A methionine lay exposed on a strand of the target, the Ig-like V-type domain of mouse SLAM family member 6, amid a mix of aliphatic and polar side chains. The binder was a nanobody, numbered here sequentially along its chain, as was the target. All structures and binding effects were computed and would need experiments to confirm them.

Target: SSDPQLMNGVLGESAVLPLKLPAGKIANIIIWNYEWEASQVTALVINLSNPESPQIMNTDVKKRLNITQSYSLQISNLTMADTGSYTAQITTKDS

Starting nanobody: DVQLVESGGGLVQPGGSLRLSCAASESIFKNSVMAWYRQGPGEQRELVAVILPNGEPIYADSVKGRFTISRDNAKNMVYLLMSNLRPEDTAVYYCNRASPRPWGQGTQVTVSS

Predicted structure:
């Protein structure tokens, strides 16, 4: 079974939500989503077809979101409105 | 009310083509990043292609060069043109926002000789 990871942050600081890549797999596409008004919202799409030149597309301007070098999600200047469920979809290469 | 309806699947020979269609409600489709996913026998659902609201597509490496995703924002439609199909493309294909829920019923694509 899989359980969601509980992460706690400090108001006004940053939080980093780690990317959980399955062992032995190489990422192709990563999509970070979060819950907003009972719906999932796509925040970032990361294209790793060429890992030497990753394409990072921020598709949501409502939150202060960035990506670390390991493609973990960083949320800056935390507020109570940032509380919620954040998920990553990972597409791996057929290798 | 049905919010997502996938169609256009069927049986096709290797090397053949199919065009899948997705009719989405405005509440799902408007200003959304849309995607096609597939789930093969005994496999987890996997992302196949993504299309941003401005029409920019992104493809999984397994289908790049063979599949084309497109959207019609006026009709709330998403399409997947699948060319040069292979047996490993056999799956139930699903359309959705690039968030995993809710899901439609999907449309079956079978590629066999």
């Amino acid at each position: 079974s899989s359980d969601p990871q509980l992460m706690n942050g400090v108001l006004g600081e940053s939080a980093v939500l780690p990317l959980k890549l399955p062992a032995g797999k190489i990422a192709n596409i990563i999509i970070w989503n979060y819950e907003w008004e009972a719906s999932q919202v796509t925040a970032l799409v990361i294209n790793l077809s060429n890992p030497e030149s990753p394409q990072i597309m921020n598709t949501d301007v409502k939150k202060r979101l960035n990506i670390t070098q390991s493609y973990s999600l960083q949320i800056s200047n935390l507020t109570m409105a940032d509380t919620g469920s954040y998920t990553a979809q990972i597409t791996t290469k057929d290798s | 009310d049905v919010q997502l309806v996938e169609s256009g699947g069927g049986l096709v020979q290797p090397g053949g083509s199919l065009r899948l269609s997705c009719a989405a409600s405005e509440s799902i489709f408007k200003n959304s990043v849309m995607a096609w996913y597939r789930q093969g026998p005994g496999e987890q659902r996997e992302l196949v292609a993504v299309i941003l609201p401005n029409g920019e597509p992104i493809y999984a490496d397994s289908v790049k060069g063979r599949f084309t995703i497109s959207r019609d924002n006026a009709k709330n439609m998403v399409y997947l043109l699948m060319s040069n199909l292979r047996p490993e493309d056999t799956a139930v294909y699903y359309c959705n926002r690039a968030s995993p829920r809710p899901w439609g019923q999907g449309t079956q694509v079978t590629v066999s000789s």

Initially, the binder's CDR2 covered that methionine, target Met57, while its CDR3 backbone hydrogen-bonded to target Asn33 and Gln89. Each candidate changed only the nanobody and was compared with the parent, the best design up to then.

Introducing Glu56Asp and Ile58Met in CDR2 with Ala98Gly in CDR3 sharply decreased predicted affinity. Ile58 had packed against target Ile29, Val45, Asn47 and Met57, while Ala98 supplied the backbone bonds. No reliable pose emerged, though added flexibility at both anchors was a plausible cause.

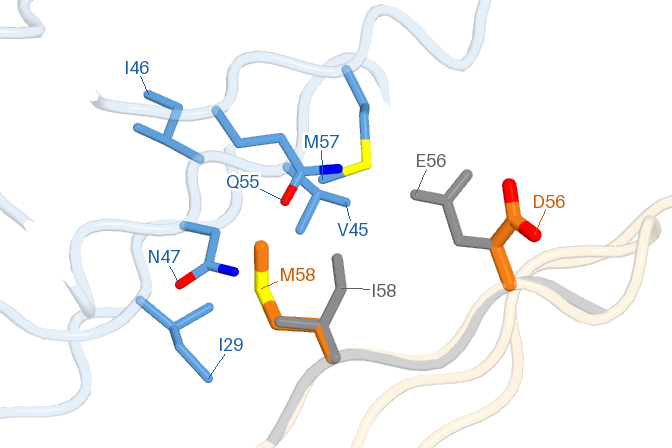
Ile58Met and Glu56Asp overlaid on the parent's pose near target Ile29 and Met57, with old side chains gray, new ones orange and target residues blue. Dashes in these pictures mark polar contacts in a single prediction; some don't hold up in repeat predictions, and the text doesn't count them.

The Arg97Tyr form, changed in CDR3, was predicted to perform about on a par with the parent. Arginine had only grazed target Gln40 and tyrosine made no lasting contact, so little seemed at stake. Binder Pro100 picked up packing on Gln40, but the parent stayed.

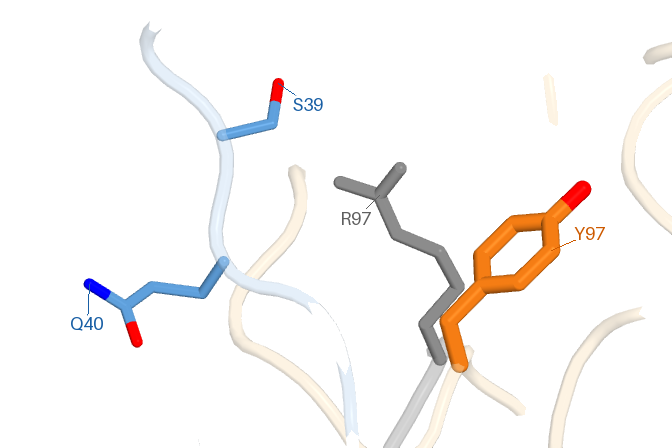
Arg97Tyr beside target Ser39 and Gln40.

For Asn54Asp and Pro57Glu in CDR2 with Ala98Leu, the computed effect was strongly unfavorable. Neither CDR2 residue had steadily touched the target, and the candidate could not be placed confidently. Leucine may have crowded alanine's spot against target Ile31, or losing proline may have loosened the loop.

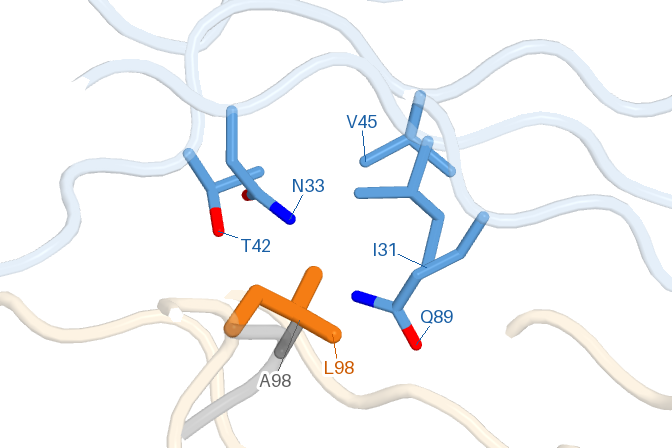
Ala98Leu overlaid on the parent's pose near target Ile31, Asn33 and Gln89.

Modelled with Val33Leu in CDR1, Tyr59Phe in CDR2 and Ala98Gly, the nanobody seemed a weaker binder. Leu33 kept target Thr42 but traded Thr59 for Ile31, and Phe59 remained peripheral. Gly98 held its backbone bond to target Asn33 while losing Gln89 and Ile31. Binder Asp61 also lost its backbone bond to target Asn28, suggesting a wider loosening.

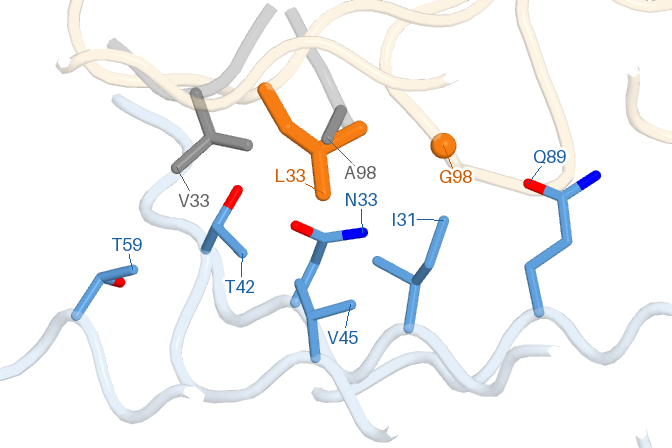
Ala98Gly and Val33Leu near target Ile31, Asn33, Thr42 and Gln89.

Putting Val50Phe and Glu56Gly into CDR2 greatly lowered predicted affinity. Val50 had brushed target Ile31, and Glu56 had brushed Gln55 and Met57. With no trustworthy pose, a ring too bulky for the space or a slackened loop could only be suspected.

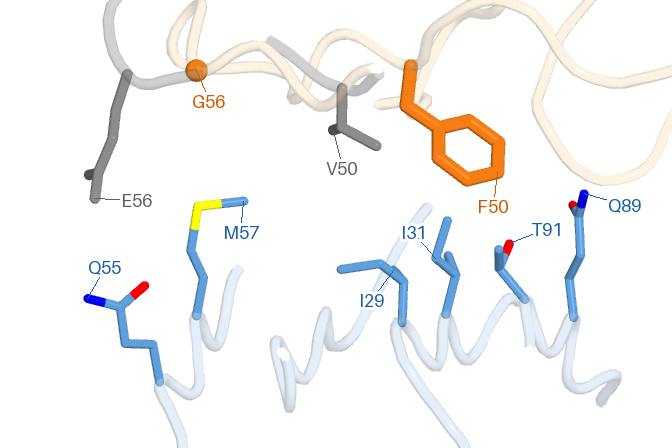
Val50Phe and Glu56Gly near target Ile31, Gln55 and Met57.

With Leu52Asn in CDR2 and Arg97Gly, the nanobody performed far worse than the parent in the prediction. Leu52 had rested on target Met57 and Thr59, where a polar amide would be a poor substitute. Glycine could also have unsettled CDR3, and no convincing complex was found to separate these explanations.

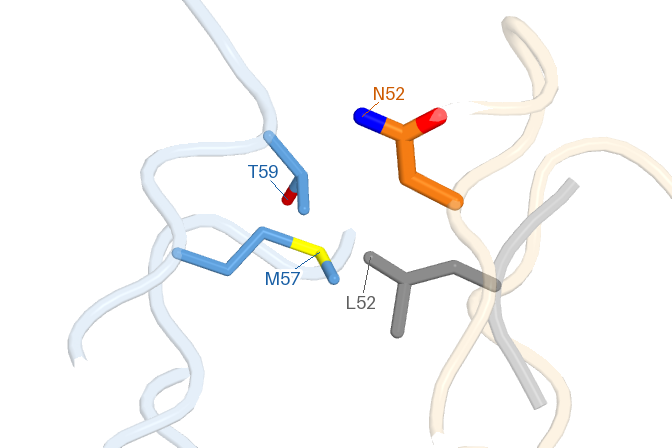
Leu52Asn beside target Met57 and Thr59.

The computed effect of Leu52Phe, Ile58Leu and, in CDR3, Pro100Phe was favorable. Phe52 kept target Met57 and Thr59 and added Val45, while Leu58 held Ile29 and Asn47 but gave up Val45 and Met57. Pro100 had hardly reached the target, whereas Phe100 packed on its Asn33, Gln40 and Val41. The rings probably buried more surface, though no change was isolated. All three were carried forward.

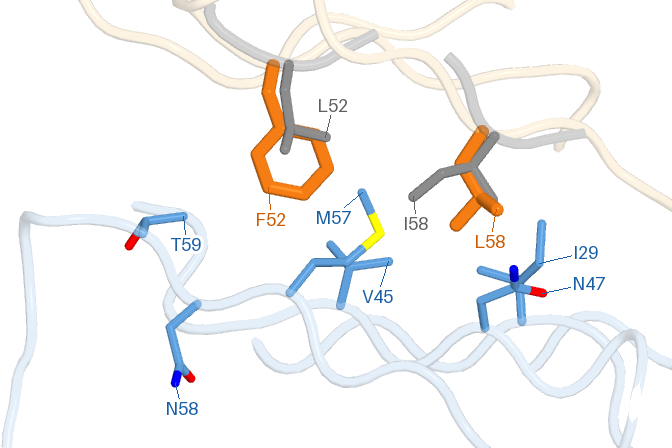
Ile58Leu and Leu52Phe against target Ile29, Val45, Asn47, Met57 and Thr59.

The Leu58Tyr and Phe100Leu variant looked a much weaker binder when modelled. It put a large polar ring where leucine had met target Ile29 and Asn47, and removed the ring lying on Gln40 and Val41. Either could have hurt, and its placement was uncertain.

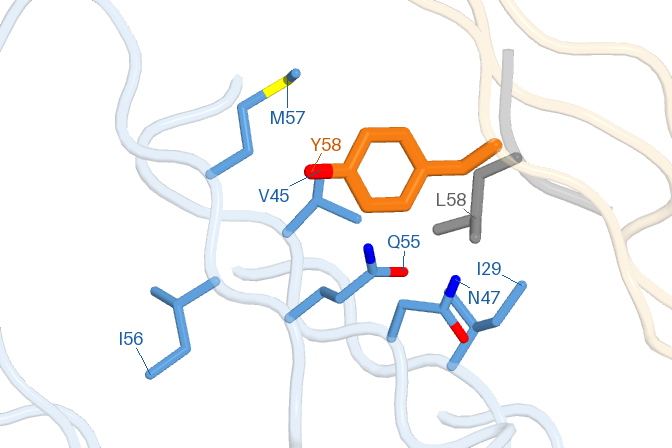
Leu58Tyr near target Ile29, Asn47 and Met57.

Introducing Asn31Gly in CDR1 and Tyr59Leu increased predicted affinity. Binder position 31 made no steady contact before or after, and Leu59 merely grazed target Ile29, so direct contacts did not explain the gain. In CDR3, Ser99 gained packing on target Gln40 and Val41, while Phe100 swapped Asn33 for Gln89. This became the parent.

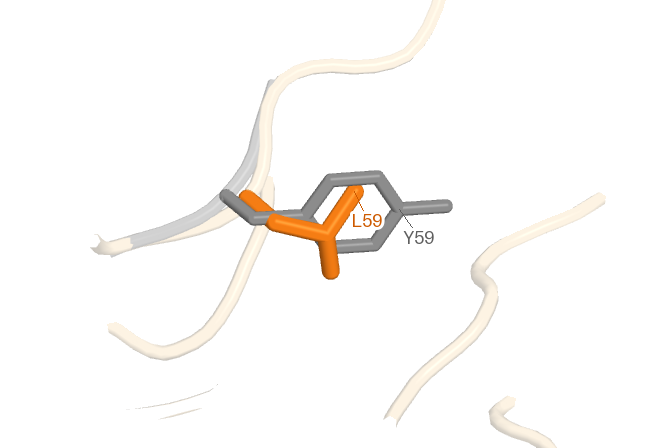
Tyr59Leu, with no target residue near enough to draw.

Against the target, the Val33Leu and Leu58Phe form was predicted to do far worse than the parent. Leu33 left target Thr42 for Val45, and Phe58 left Ile29 while reaching Val45 and Gln55. Both larger side chains thus met the same valine, perhaps competing for room at the expense of their former partners.

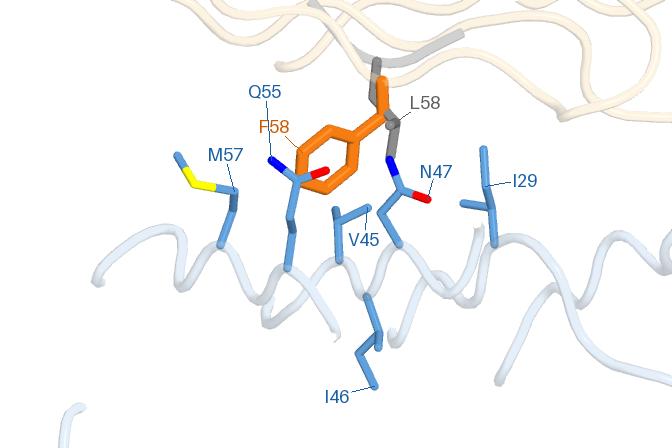
Leu58Phe among target Ile29, Val45, Asn47, Gln55 and Met57.

Val33Pro, Phe52Tyr and Ala98Gln together were computed to be very unfavorable, and gave no dependable pose. Proline could have distorted the backbone near target Thr42, tyrosine brought a hydroxyl to the greasy Val45 and Met57 patch, and glutamine added bulk beside Ile31.

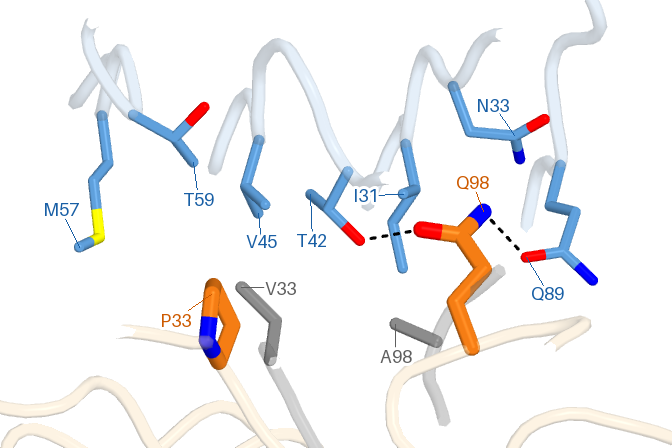
Ala98Gln and Val33Pro near target Ile31, Asn33, Thr42 and Gln89.

In the modelled complex, the Phe52Met and Leu58Tyr variant appeared to bind much more weakly. Met52 lost target Thr59, and Tyr58, like phenylalanine earlier, abandoned Ile29 for Val45 and Gln55. Hydrogen bonds from binder Lys64 to target Ser49 and binder Arg97 to target Gln40 also disappeared. A ring at 58 again seemed a poor fit, though it was never tested alone.

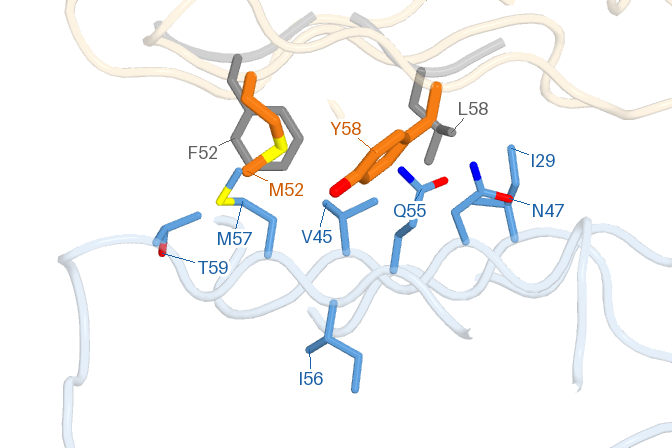
Leu58Tyr and Phe52Met near target Ile29, Val45, Met57 and Thr59.

Introducing Ser32Asn into CDR1 left predicted affinity essentially unchanged. Neither side chain made a steady target contact. Binder Ser99 lost its packing on target Gln40 and Val41 at no evident cost, and the parent was retained.

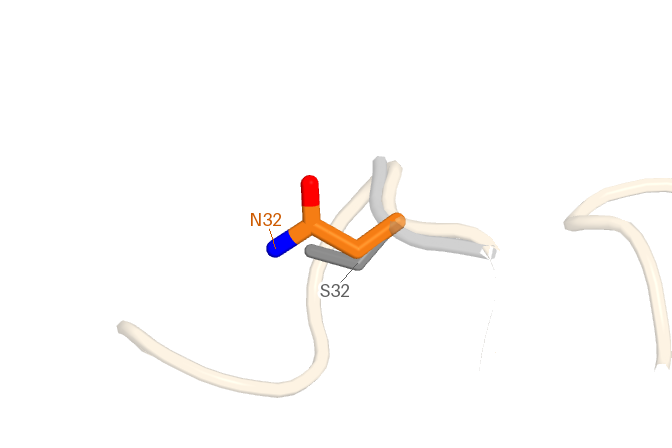
Ser32Asn, with no target residue within drawing range.

The Leu59Val and Ala98Ser form performed roughly level with the parent in the prediction. Val59 skimmed target Ile29 as leucine had. Ser98 preserved both backbone bonds and exchanged packing on target Ile31 for a hydrogen bond to Thr42, apparently an even trade. Neither change was kept.

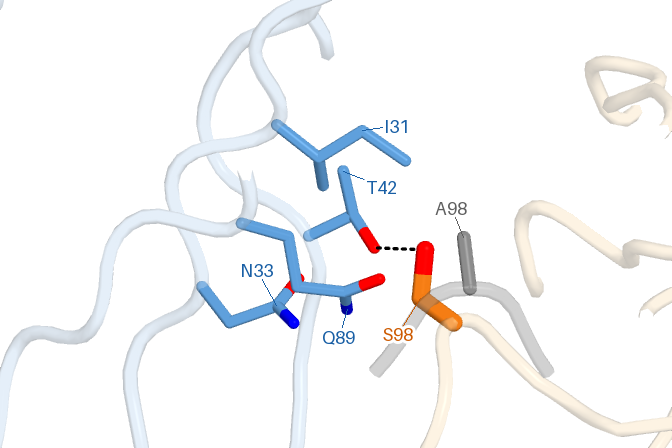
Ala98Ser among target Ile31, Asn33, Thr42 and Gln89.

For Ser99Gly in CDR3, the computed effect was favorable. Serine had packed on target Asn33, Gln40 and Val41, whereas glycine only brushed Asn33 and Gln89. Binder Phe100 gained Asn33 and Gln40 while leaving Gln89, Val33 regained target Thr59, and Ala98 lost Ile31. Glycine probably gave the neighboring ring room or backbone freedom to settle. It joined the parent.

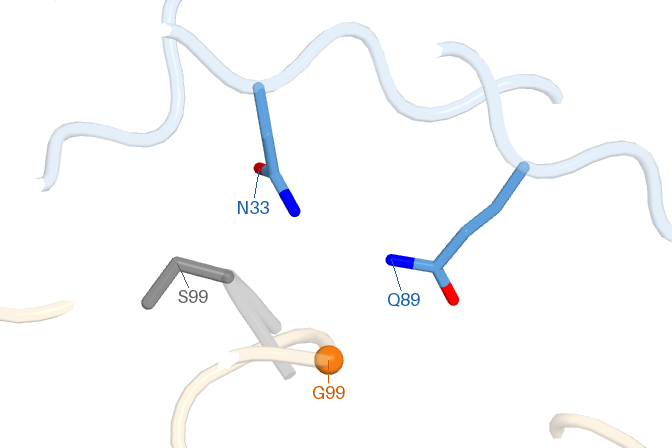
Ser99Gly near target Asn33 and Gln89, with the old binder overlaid on the new pose.

Modelled with Arg97Phe and Phe100Asp, the nanobody seemed a far weaker binder and had no well-supported pose. The changes removed arginine's hydrogen bond to target Gln40 and replaced the ring on Asn33, Gln40 and Val41 with a carboxylate, which would be costly to bury.

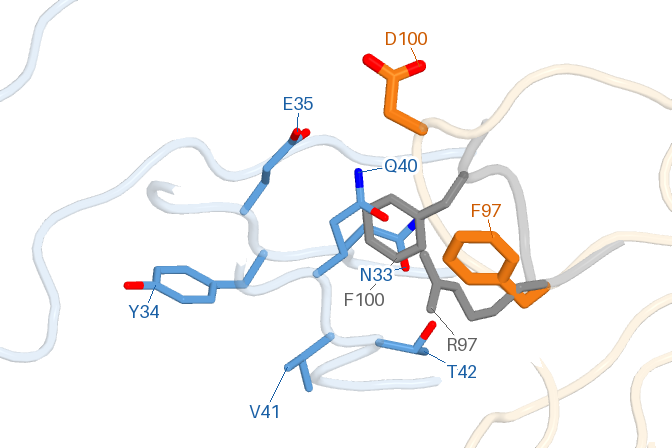
Phe100Asp and Arg97Phe overlaid on the parent's pose near target Asn33, Glu35, Gln40 and Val41.

Introducing Leu58Gly, Leu59Asn and Arg97Asp cut predicted affinity steeply. Gly58 had no side chain to pack on target Ile29 and Asn47, and Asp97 lost the bond to Gln40. The pose shifted, pulling binder Val33 off target Thr42 and Thr59. New contacts, including a backbone bond between binder Asn59 and target Asn28, evidently did not compensate.

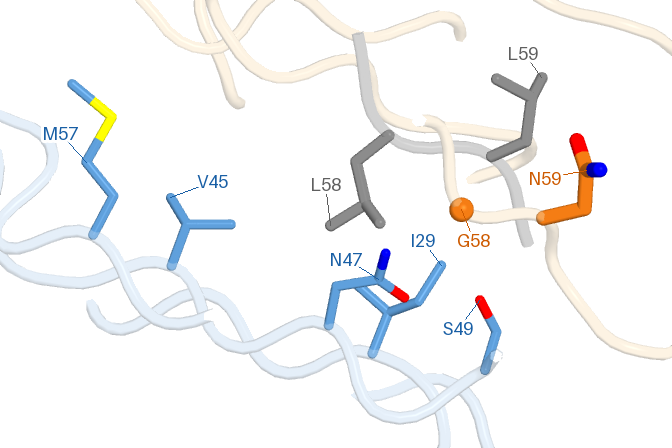
Leu58Gly and Leu59Asn near target Ile29, Asn47 and Ser49.

The Glu56Trp, Arg97Thr and Phe100Lys form was predicted to fare far worse than the parent. Glu56 had packed on target Met57, where tryptophan may have been too large, and CDR3 lost both side chains that held target Gln40. No credible pose was available to apportion blame.

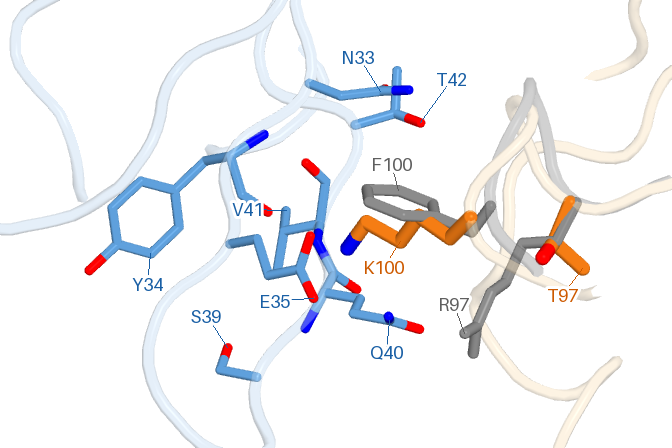
Phe100Lys and Arg97Thr overlaid on the parent's pose near target Asn33, Gln40 and Val41.

The best design overall carried Asn31Gly, Leu52Phe, Ile58Leu, Tyr59Leu, Ser99Gly and Pro100Phe. It was predicted to bind far better than the start, with a confidently modelled interface.

Final nanobody: DVQLVESGGGLVQPGGSLRLSCAASESIFKGSVMAWYRQGPGEQRELVAVIFPNGEPLLADSVKGRFTISRDNAKNMVYLLMSNLRPEDTAVYYCNRAGFRPWGQGTQVTVSS

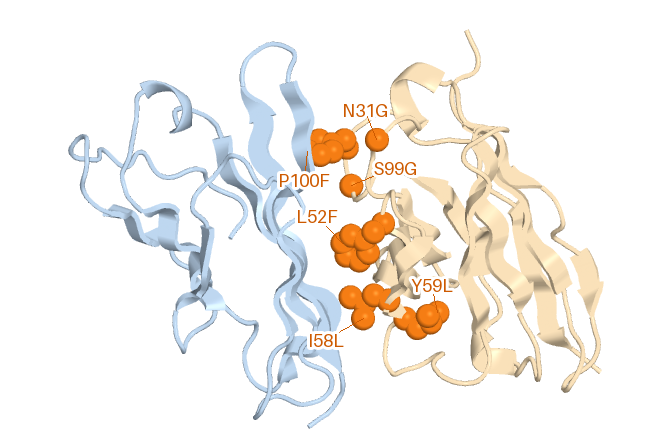
The final complex, with the target pale blue, the binder pale orange and the changed side chains as orange spheres.

The predictions favored two binder phenylalanines, Phe52 over target Val45, Met57 and Thr59, and Phe100 over Asn33, Gln40 and Val41. They also favored a branched aliphatic residue at binder position 58 against target Ile29 and Asn47, and compact Val33 against Thr42 and Thr59. In CDR3, alanine or serine at 98 preserved the backbone bonds to target Asn33 and Gln89, Arg97 bonded to Gln40, and Gly99 was the only gain shown in isolation.

The framework contacts were never varied. Binder Tyr37 bonded to target Gln89, Leu47 covered Ile29 and Ile31, Asp61 engaged Asn28, Ser49 and Lys93 (the last through a salt bridge), and Lys64 bonded to Ser49.

The predictions argued against rings or glycine at binder position 58, leucine or proline at 33, bulk or glycine at 98, polar groups at 52 and charges at 100, although each of these warnings came from candidates with several changes.